A phenylalanine sits on a loop beside the β-sheet of the TATA-box-binding protein from a Thermoplasmatales archaeon, offering an aromatic ring to a binder. That protein is the target, and the starting binder is a helical minibinder of 74 residues. All structures here are predicted, and every reported effect rests on a computed assessment of the interface, not a measurement.

Target: MVDIELENVVVSAHLLEEVNLKEISQAIPDSKYDPDEFPGVSMLLDYPRVAVIILTSGKVVCTGAKSLEEAKDAIGILIKRLKEHGFKVNESPKINVQNVVASANLGKEIDFEKVKKNVGEKVEYIPEEFPGLIYKHPNTTVLLFKSGKIVCTGGISEKEVKESIEKVVMEIS

Starting binder: MTIYEQLIAMVEQAKKEARTVKELFIKINDAATILMVLHDLTPKQAQKLAEKGWKYAHKNFGITDEEWGNMFMN

The two are predicted to dock like this:
Amino acid sequence: MVDIELENVVVSAHLLEEVNLKEISQAIPDSKYDPDEFPGVSMLLDYPRVAVIILTSGKVVCTGAKSLEEAKDAIGILIKRLKEHGFKVNESPKINVQNVVASANLGKEIDFEKVKKNVGEKVEYIPEEFPGLIYKHPNTTVLLFKSGKIVCTGGISEKEVKESIEKVVMEIS
Amino acid sequence: MTIYEQLIAMVEQAKKEARTVKELFIKINDAATILMVLHDLTPKQAQKLAEKGWKYAHKNFGITDEEWGNMFMN
């Protein structure tokens, strides 16, 4: 069995009706808004430490949490802050998990030639473009590095990314 | 600005902000996810954007194969 660490959980929620981003940026002094560079207001929260992007649609994206519970806590804090600055906020939003990143260490080097032989149709490896072997799992992307390090991204739950890593480890054994 | 041009701009900003390759990798994946939400892309489209971001960073930022391979376990 390989030890798997959650590295990042990204969620979204529809917190506001369609909004004027300049108005939001003016109300929240620690926020950043440059519409010529990106059509969203960004800000940091401290506890938990996460980054938040507020979009014109009223959707928000929260990144940097290490668990879904941290991400949910961050959304609750964001709701409170928006209300304190006078915005009408959906206080019971559906929170959508948009991406989960996890990592693992096999503890030994990975032989890419053996991997390609065993599961070659599922992998992309173009070392001139990127040193990682890109393993296309059904709903996730699993990166393998010759060092034995493994990274899974694109999942929508902790269980899914852990299962993806475990299955890939078994398939390349 | 195309979605790809938006991705590249976000990756360049991530390079300025990130202190480690791990942080950069996470920020690149964040960029793809944010663009997915912004533009109502499918998960497969977002994963392709992330891959383009990783490849762009590898080509343009002088990140070695070893640095990528060790980014999470150091």
């Amino acid at each position: 069995m390989v030890d798997i660490e959650l590295e990042n959980v990204v969620v979204s929620a529809h917190l506001l009706e369609e909004v004027n981003l300049k108005e939001i940026s003016q109300a929240i002094p620690d926020s950043k808004y440059d519409p010529d560079e990106f059509p969203g207001v960004s800000m940091l929260l401290d506890y938990p430490r996460v980054a938040v992007i507020i979009l014109t649609s009223g959707k928000v994206v929260c990144t940097g949490a290490k668990s879904l519970e941290e991400a949910k806590d961050a959304i609750g804090i964001l709701i409170k802050r928006l209300k304190e600055h006078g915005f009408k906020v959906n206080e019971s939003p559906k929170i959508n998990v948009q991406n989960v990143v996890a990592s693992a260490n096999l503890g030994k080097e990975i032989d890419f030639e053996k991997v390609k032989k065993n599961v070659g149709e599922k992998v992309e490896y173009i070392p001139e473009e990127f040193p990682g072997l890109i393993y296309k799992h059904p709903n996730t992307t699993v990166l393998l590095f010759k060092s034995g390090k493994i990274v899974c991204t694109g999942g929508i739950s902790e269980k899914e990314v852990k299962e993806s890593i475990e299955k890939v480890v078994m398939e390349i054994s | 600005m195309t979605i790809y041009e938006q991705l590249i701009a976000m990756v360049e900003q991530a390079k300025k902000e990130a202190r480690t390759v791990k942080e950069l990798f996470i920020k690149i994946n964040d960029a793809a996810t944010i663009l997915m939400v912004l533009h109502d892309l499918t998960p497969k489209q977002a994963q392709k954007l992330a891959e383009k971001g990783w490849k762009y960073a590898h080509k343009n930022f002088g990140i070695t194969d070893e640095e990528w391979g060790n980014m999470f376990m150091n």

## Mutant 1: positions 34 and 54

The mutations are Ile34→Val and Trp54→Ile. Binder Ile34, on helix 2, packs against that loop phenylalanine, target Phe38, and target Ile53. Binder Trp54, on helix 3, lies against target Phe130, Leu143 and Thr153.

The pair is a large predicted loss for binding. No reliable pose emerges, so there are no new contacts to read. Both side chains shrink, which may loosen hydrophobic packing, but their effects cannot be separated.

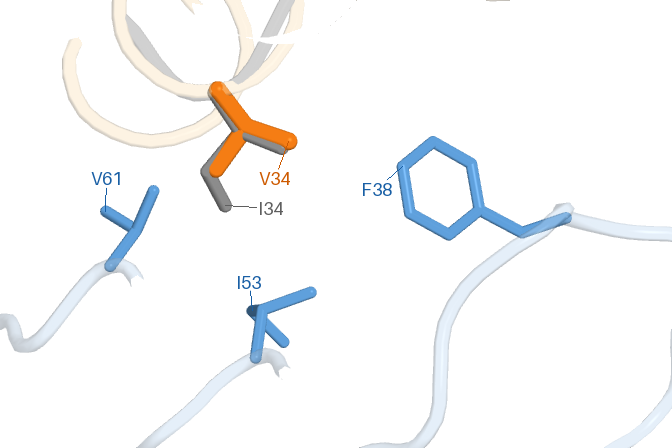
Ile34→Val, laid onto the earlier pose beside target Phe38, Ile53 and Val61, with the old side chain gray, the new one orange and target residues blue. Dashes in these pictures mark polar contacts in a single prediction; the text counts only contacts that most of the models share.

## Mutant 2: positions 58 and 68

Next come His58→Ile on helix 3 and Trp68→Ile on helix 4. Both original rings rest on target Phe130 and Pro131, and the tryptophan also reaches target Phe145.

Swapping these in is predicted to leave a weaker binder. It docks differently, with both isoleucines on target Phe38 and binder Ile68 also on target Pro39. Flat rings may be what holds this side of the binder on the Phe130 loop.

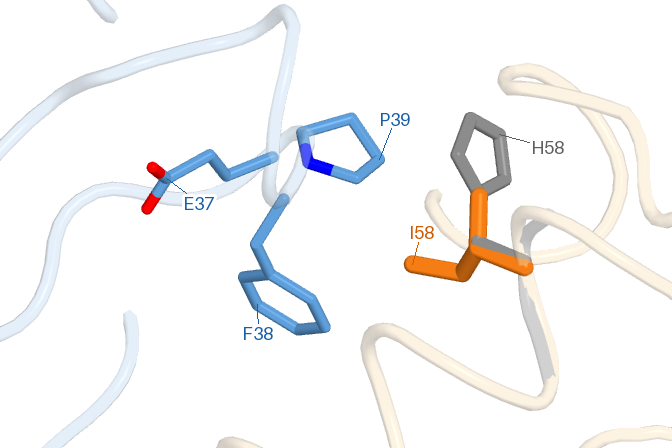
His58→Ile near target Glu37, Phe38 and Pro39, with the old binder laid onto the new pose.

## Mutant 3: positions 9 and 48

This mutant carries Ala9→Lys on helix 1 and Lys48→Glu on helix 3. Neither original residue touches the target consistently.

The computed verdict is little or no change in affinity, and the starting design stays. Binder Lys9 forms a salt bridge with target Glu37 and a hydrogen bond to the backbone of target Asp36, while binder Glu48 finds no partner. Binder Asp30 loses its hydrogen bond to target Thr63, perhaps offsetting the new contacts.

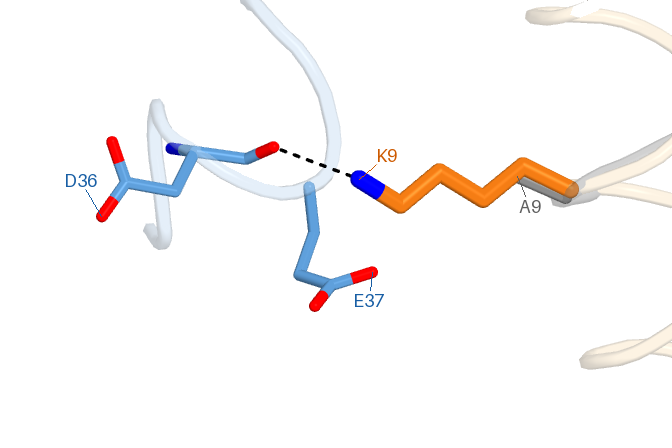
Ala9→Lys beside target Asp36 and Glu37.

## Mutant 4: positions 22 and 68

Here Lys22→Arg accompanies Trp68→Asp. Binder Lys22, on helix 2, pairs with target Glu7 near the like charge of target Lys66. Binder Trp68 covers target Phe130, Pro131 and Phe145.

With these installed, the binder is expected to be far inferior, and it finds no dependable pose. Arginine keeps the positive charge, so the likelier culprit is a small carboxylate facing a hydrophobic patch.

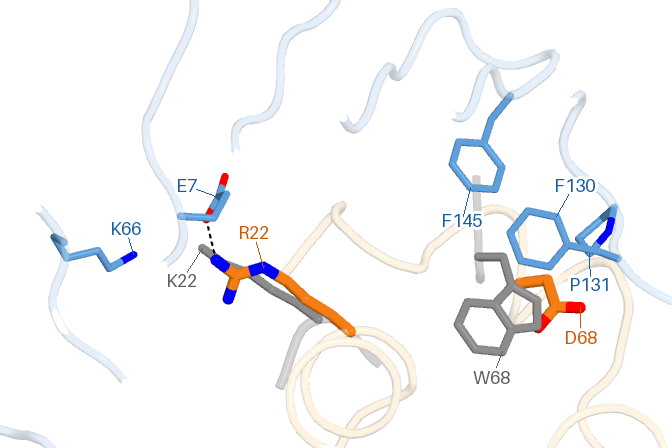
Trp68→Asp and Lys22→Arg with target Glu7, Lys66, Phe130, Pro131 and Phe145.

## Mutant 5: positions 47 and 65

Gln47→Tyr replaces a helix 3 residue that hydrogen-bonds to target Thr141. Asp65→Val replaces a helix 4 residue resting on target Pro131.

Together they are a large modelled loss for binding. The pose shifts, bringing the tyrosine to target Ala51 and the valine to target Pro39, and binder helix 2 loses contact with target Gln98, Val101 and Thr153. The added hydrophobic surface may favor a competing placement.

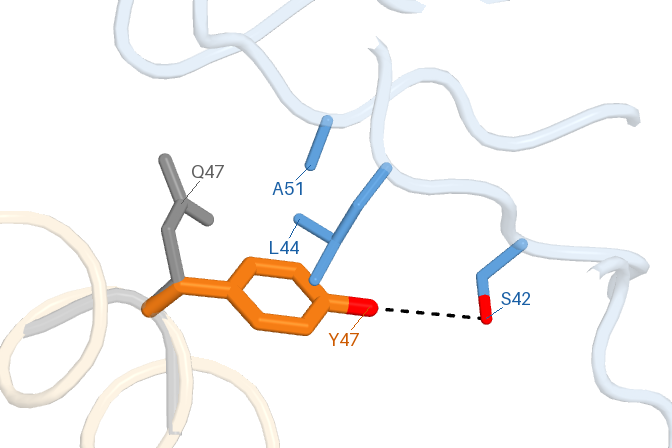
Gln47→Tyr near target Ser42, Leu44 and Ala51, with the old binder laid onto the new pose.

## Mutant 6: positions 25 and 26

Phe25→Ile and Ile26→Ser alter neighbors on helix 2. The phenylalanine packs against target Leu143 and Val151, the isoleucine against target Asn8 and Val101.

The swap is expected to weaken binding. Binder Ile25 makes no lasting contact, and binder Ser26 only grazes target Asn8. Both are probably too short to cover the sheet's nonpolar surface.

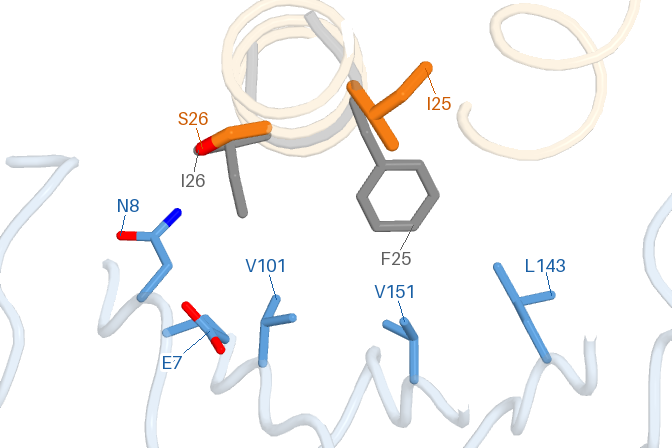
Ile26→Ser and Phe25→Ile with target Glu7, Asn8, Val101, Leu143 and Val151.

## Mutant 7: positions 29 and 73

The mutations are Asn29→Asp on helix 2 and Met73→Phe in the binder's tail. The asparagine hydrogen-bonds to target Thr153, and the methionine leans on target Lys149.

The prediction flags an affinity gain, making this the best design so far. Binder Asp29 keeps its bond and adds one to target Asn99. Binder Phe73 spreads across target Ser103, Ala104, Asn105 and Lys149. Either the stronger hydrogen-bond acceptor or the broad ring could be responsible, and both carry forward.

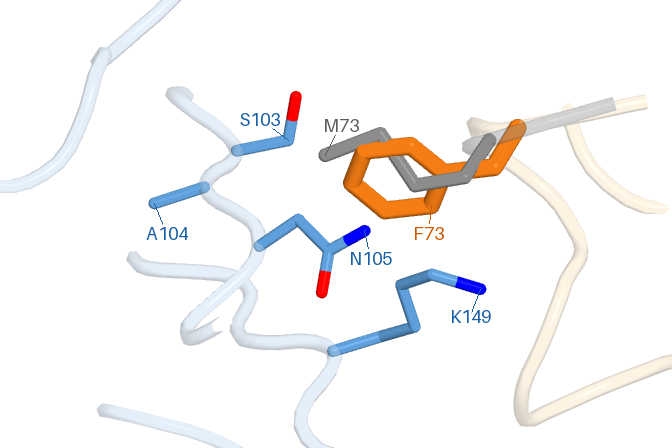
Met73→Phe against target Ser103, Ala104, Asn105 and Lys149.

## Mutant 8: positions 34 and 58

Ile34→Trp is paired with His58→Ile. Binder Ile34 now sits among target Phe38, Ile53 and Val61, while binder His58 lies along target Glu129, Phe130 and Pro131.

So modified, the binder is predicted to be far inferior to the best design so far. The tryptophan keeps the old contacts and adds target Thr63, but may be too bulky for this spot. Binder Ile58 retains only target Phe130, so the lost ring could also contribute.

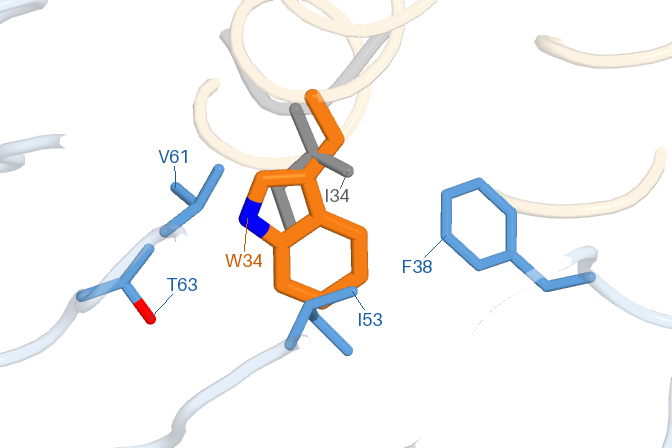
Ile34→Trp among target Phe38, Ile53, Val61 and Thr63.

## Mutant 9: positions 30 and 38

Asp30→Asn and Leu38→Phe both fall on helix 2. The aspartate hydrogen-bonds to target Asn8 and Thr63, and the leucine packs against target Phe38, Pro39 and Leu55.

This combination is a large computed loss for binding. Binder Asn30 keeps only the bond to target Asn8, and the new phenylalanine no longer touches target Phe38. An amide may accept hydrogen bonds less well here than a carboxylate, or the ring may fit poorly.

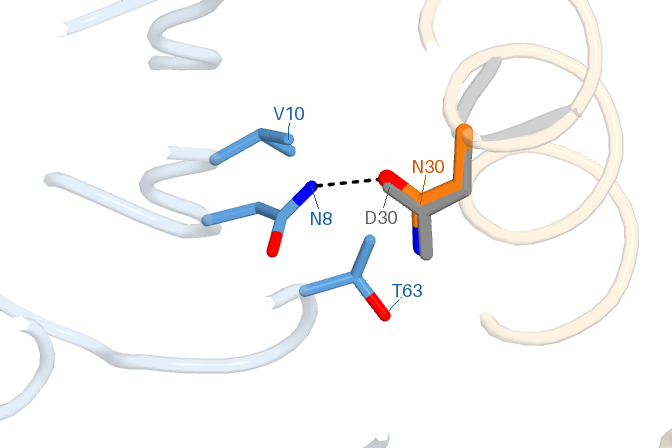
Asp30→Asn beside target Asn8, Val10 and Thr63.

## Mutant 10: positions 25 and 65

This mutant combines Phe25→Val with Asp65→Leu. The phenylalanine covers target Leu143 and Val151, and the aspartate touches target Pro131.

These substitutions are predicted to leave a much weaker binder. The valine hardly reaches its partners, although the leucine stays on target Pro131. The pose moves, and binder Asp29 and Asp30 lose their bonds to target Thr153 and Thr63, respectively. As with isoleucine, a short branched side chain seems a poor replacement for binder Phe25.

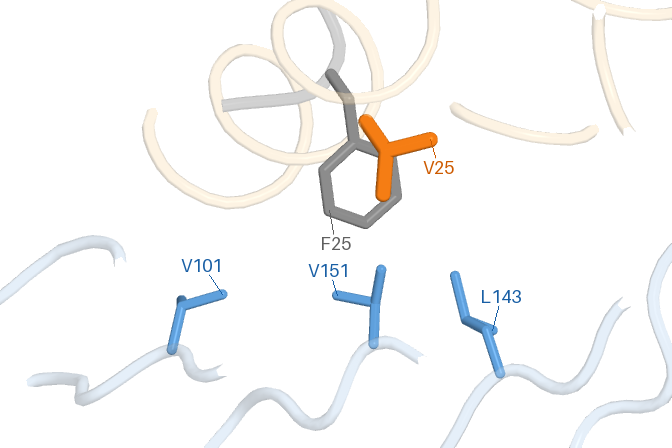
Phe25→Val facing target Val101, Leu143 and Val151.

## Mutant 11: positions 9 and 43

Ala9→Lys returns, now with Pro43→Lys on helix 3. Neither original residue has a regular partner on the target.

The model flags improved affinity, and both lysines join the best design so far. Binder Lys9 pairs with target Glu37, and binder Lys43 hydrogen-bonds to the backbone of target Gly154, although the binder's bonds to target Thr153 and Thr63 are lost. The earlier Lys9 mutant was neutral, which points toward the long reach of Lys43, but its background and companion mutation differed.

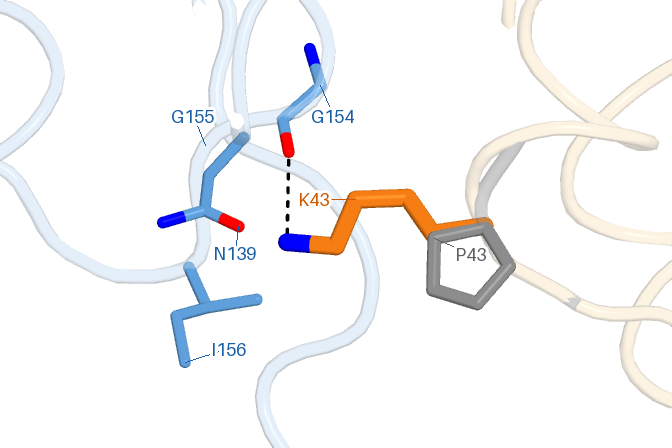
Pro43→Lys near target Asn139, Gly154, Gly155 and Ile156.

## Mutant 12: positions 38 and 54

The mutations are Leu38→Lys and Trp54→Ile. The leucine contacts target Phe38, Pro39 and Leu55, and the tryptophan contacts target Phe130, Leu143 and Thr153.

With both installed, the binder is expected to be superior, and it becomes the best design so far. The lysine keeps only target Pro39 and the isoleucine only target Phe130, so their own contacts do not explain the gain. The binder may seat better, since its Ile26 regains target Val101 and its Asp30 regains the bond to target Thr63. Tolerance of Ile54 here casts suspicion on Val34 in mutant 1.

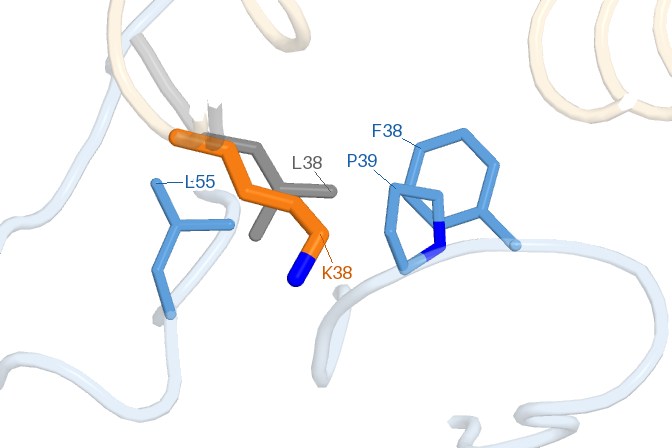
Leu38→Lys beside target Phe38, Pro39 and Leu55.

## Mutant 13: positions 30 and 72

Asp30→Pro replaces the binder's hydrogen-bonding partner for target Asn8 and Thr63. Phe72→Ile replaces a tail residue lying on target Glu7, Ser103 and Val151.

The pair is a large predicted loss for binding. The proline touches target Thr63 but makes neither bond, and the isoleucine loses target Glu7. As with asparagine, losing the carboxylate probably matters, and proline may also distort helix 2.

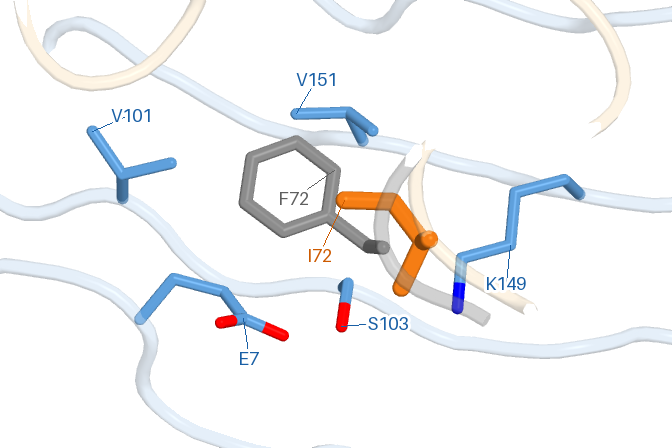
Phe72→Ile with target Glu7, Val101, Ser103, Lys149 and Val151.

## Mutant 14: positions 22 and 55

Lys22→Arg now comes with Lys55→Leu. Binder Lys22 forms a salt bridge with target Glu7, and binder Lys55, on helix 3, forms them with target Glu124 and Glu129.

Making these swaps is modelled to weaken binding. The arginine reproduces the old contacts, while the leucine packs against target Glu129 and Phe130 without any charge pairing. The missing salt bridges are the likelier cause.

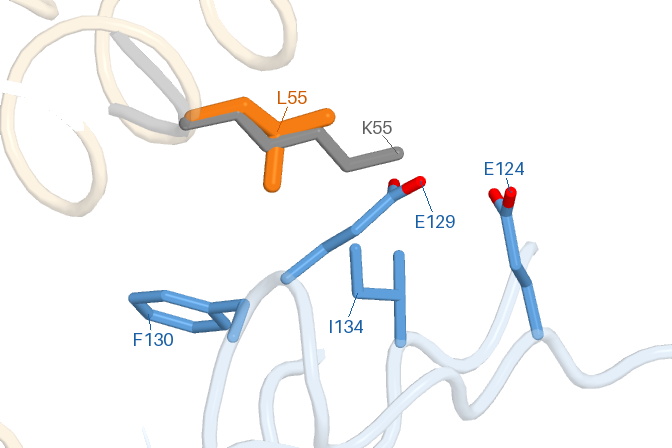
Lys55→Leu near target Glu124, Glu129, Phe130 and Ile134.

## Mutant 15: positions 43 and 68

The mutations are Lys43→Ile and Trp68→Met. The lysine now hydrogen-bonds to the backbones of target Asn139 and Gly154, and the tryptophan rests on target Phe130 and Pro131.

The prediction flags a large affinity loss. The isoleucine cannot make those bonds and only brushes the target. The methionine keeps the tryptophan's partners and adds target Phe145, but a flexible chain may be a poor stand-in for a rigid ring.

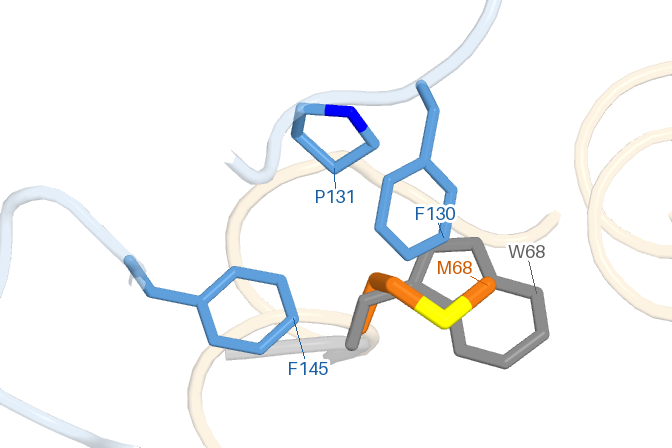
Trp68→Met against target Phe130, Pro131 and Phe145.

## What the predictions favor

The best design overall is mutant 12, carrying Ala9→Lys, Asn29→Asp, Leu38→Lys, Pro43→Lys, Trp54→Ile and Met73→Phe. It is predicted to bind far better than the starting design, with a confidently modelled interface.

Final binder: MTIYEQLIKMVEQAKKEARTVKELFIKIDDAATILMVKHDLTKKQAQKLAEKGIKYAHKNFGITDEEWGNMFFN

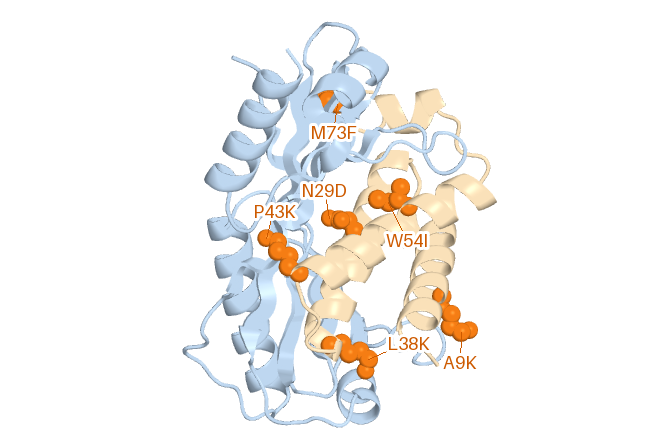
The final complex, with the target pale blue, the binder pale orange and side chains that differ from the start as orange spheres.

Because mutations came in pairs, each preference is an inference. On binder helix 2, the predictions favor Phe25 and Ile26 covering the target's sheet, a medium-sized Ile34 beside target Phe38, and aspartates at 29 and 30 to accept hydrogen bonds from target Asn99, Asn8 and Thr63.

Farther out, they favor the rings of binder His58 and Trp68 on target Phe130 and Pro131, and binder Phe72 and Phe73 around target Ser103. Lysines suit binder position 55, facing target glutamates, and position 43, reaching the target's backbone. Binder positions 38 and 54 tolerate less hydrophobic bulk than they started with.

The predictions argue against shrinking binder Phe25, resizing Ile34, removing the Asp30 carboxylate, replacing His58 or Trp68 with nonaromatic residues, and putting hydrophobic side chains at binder positions 43, 55 or 65.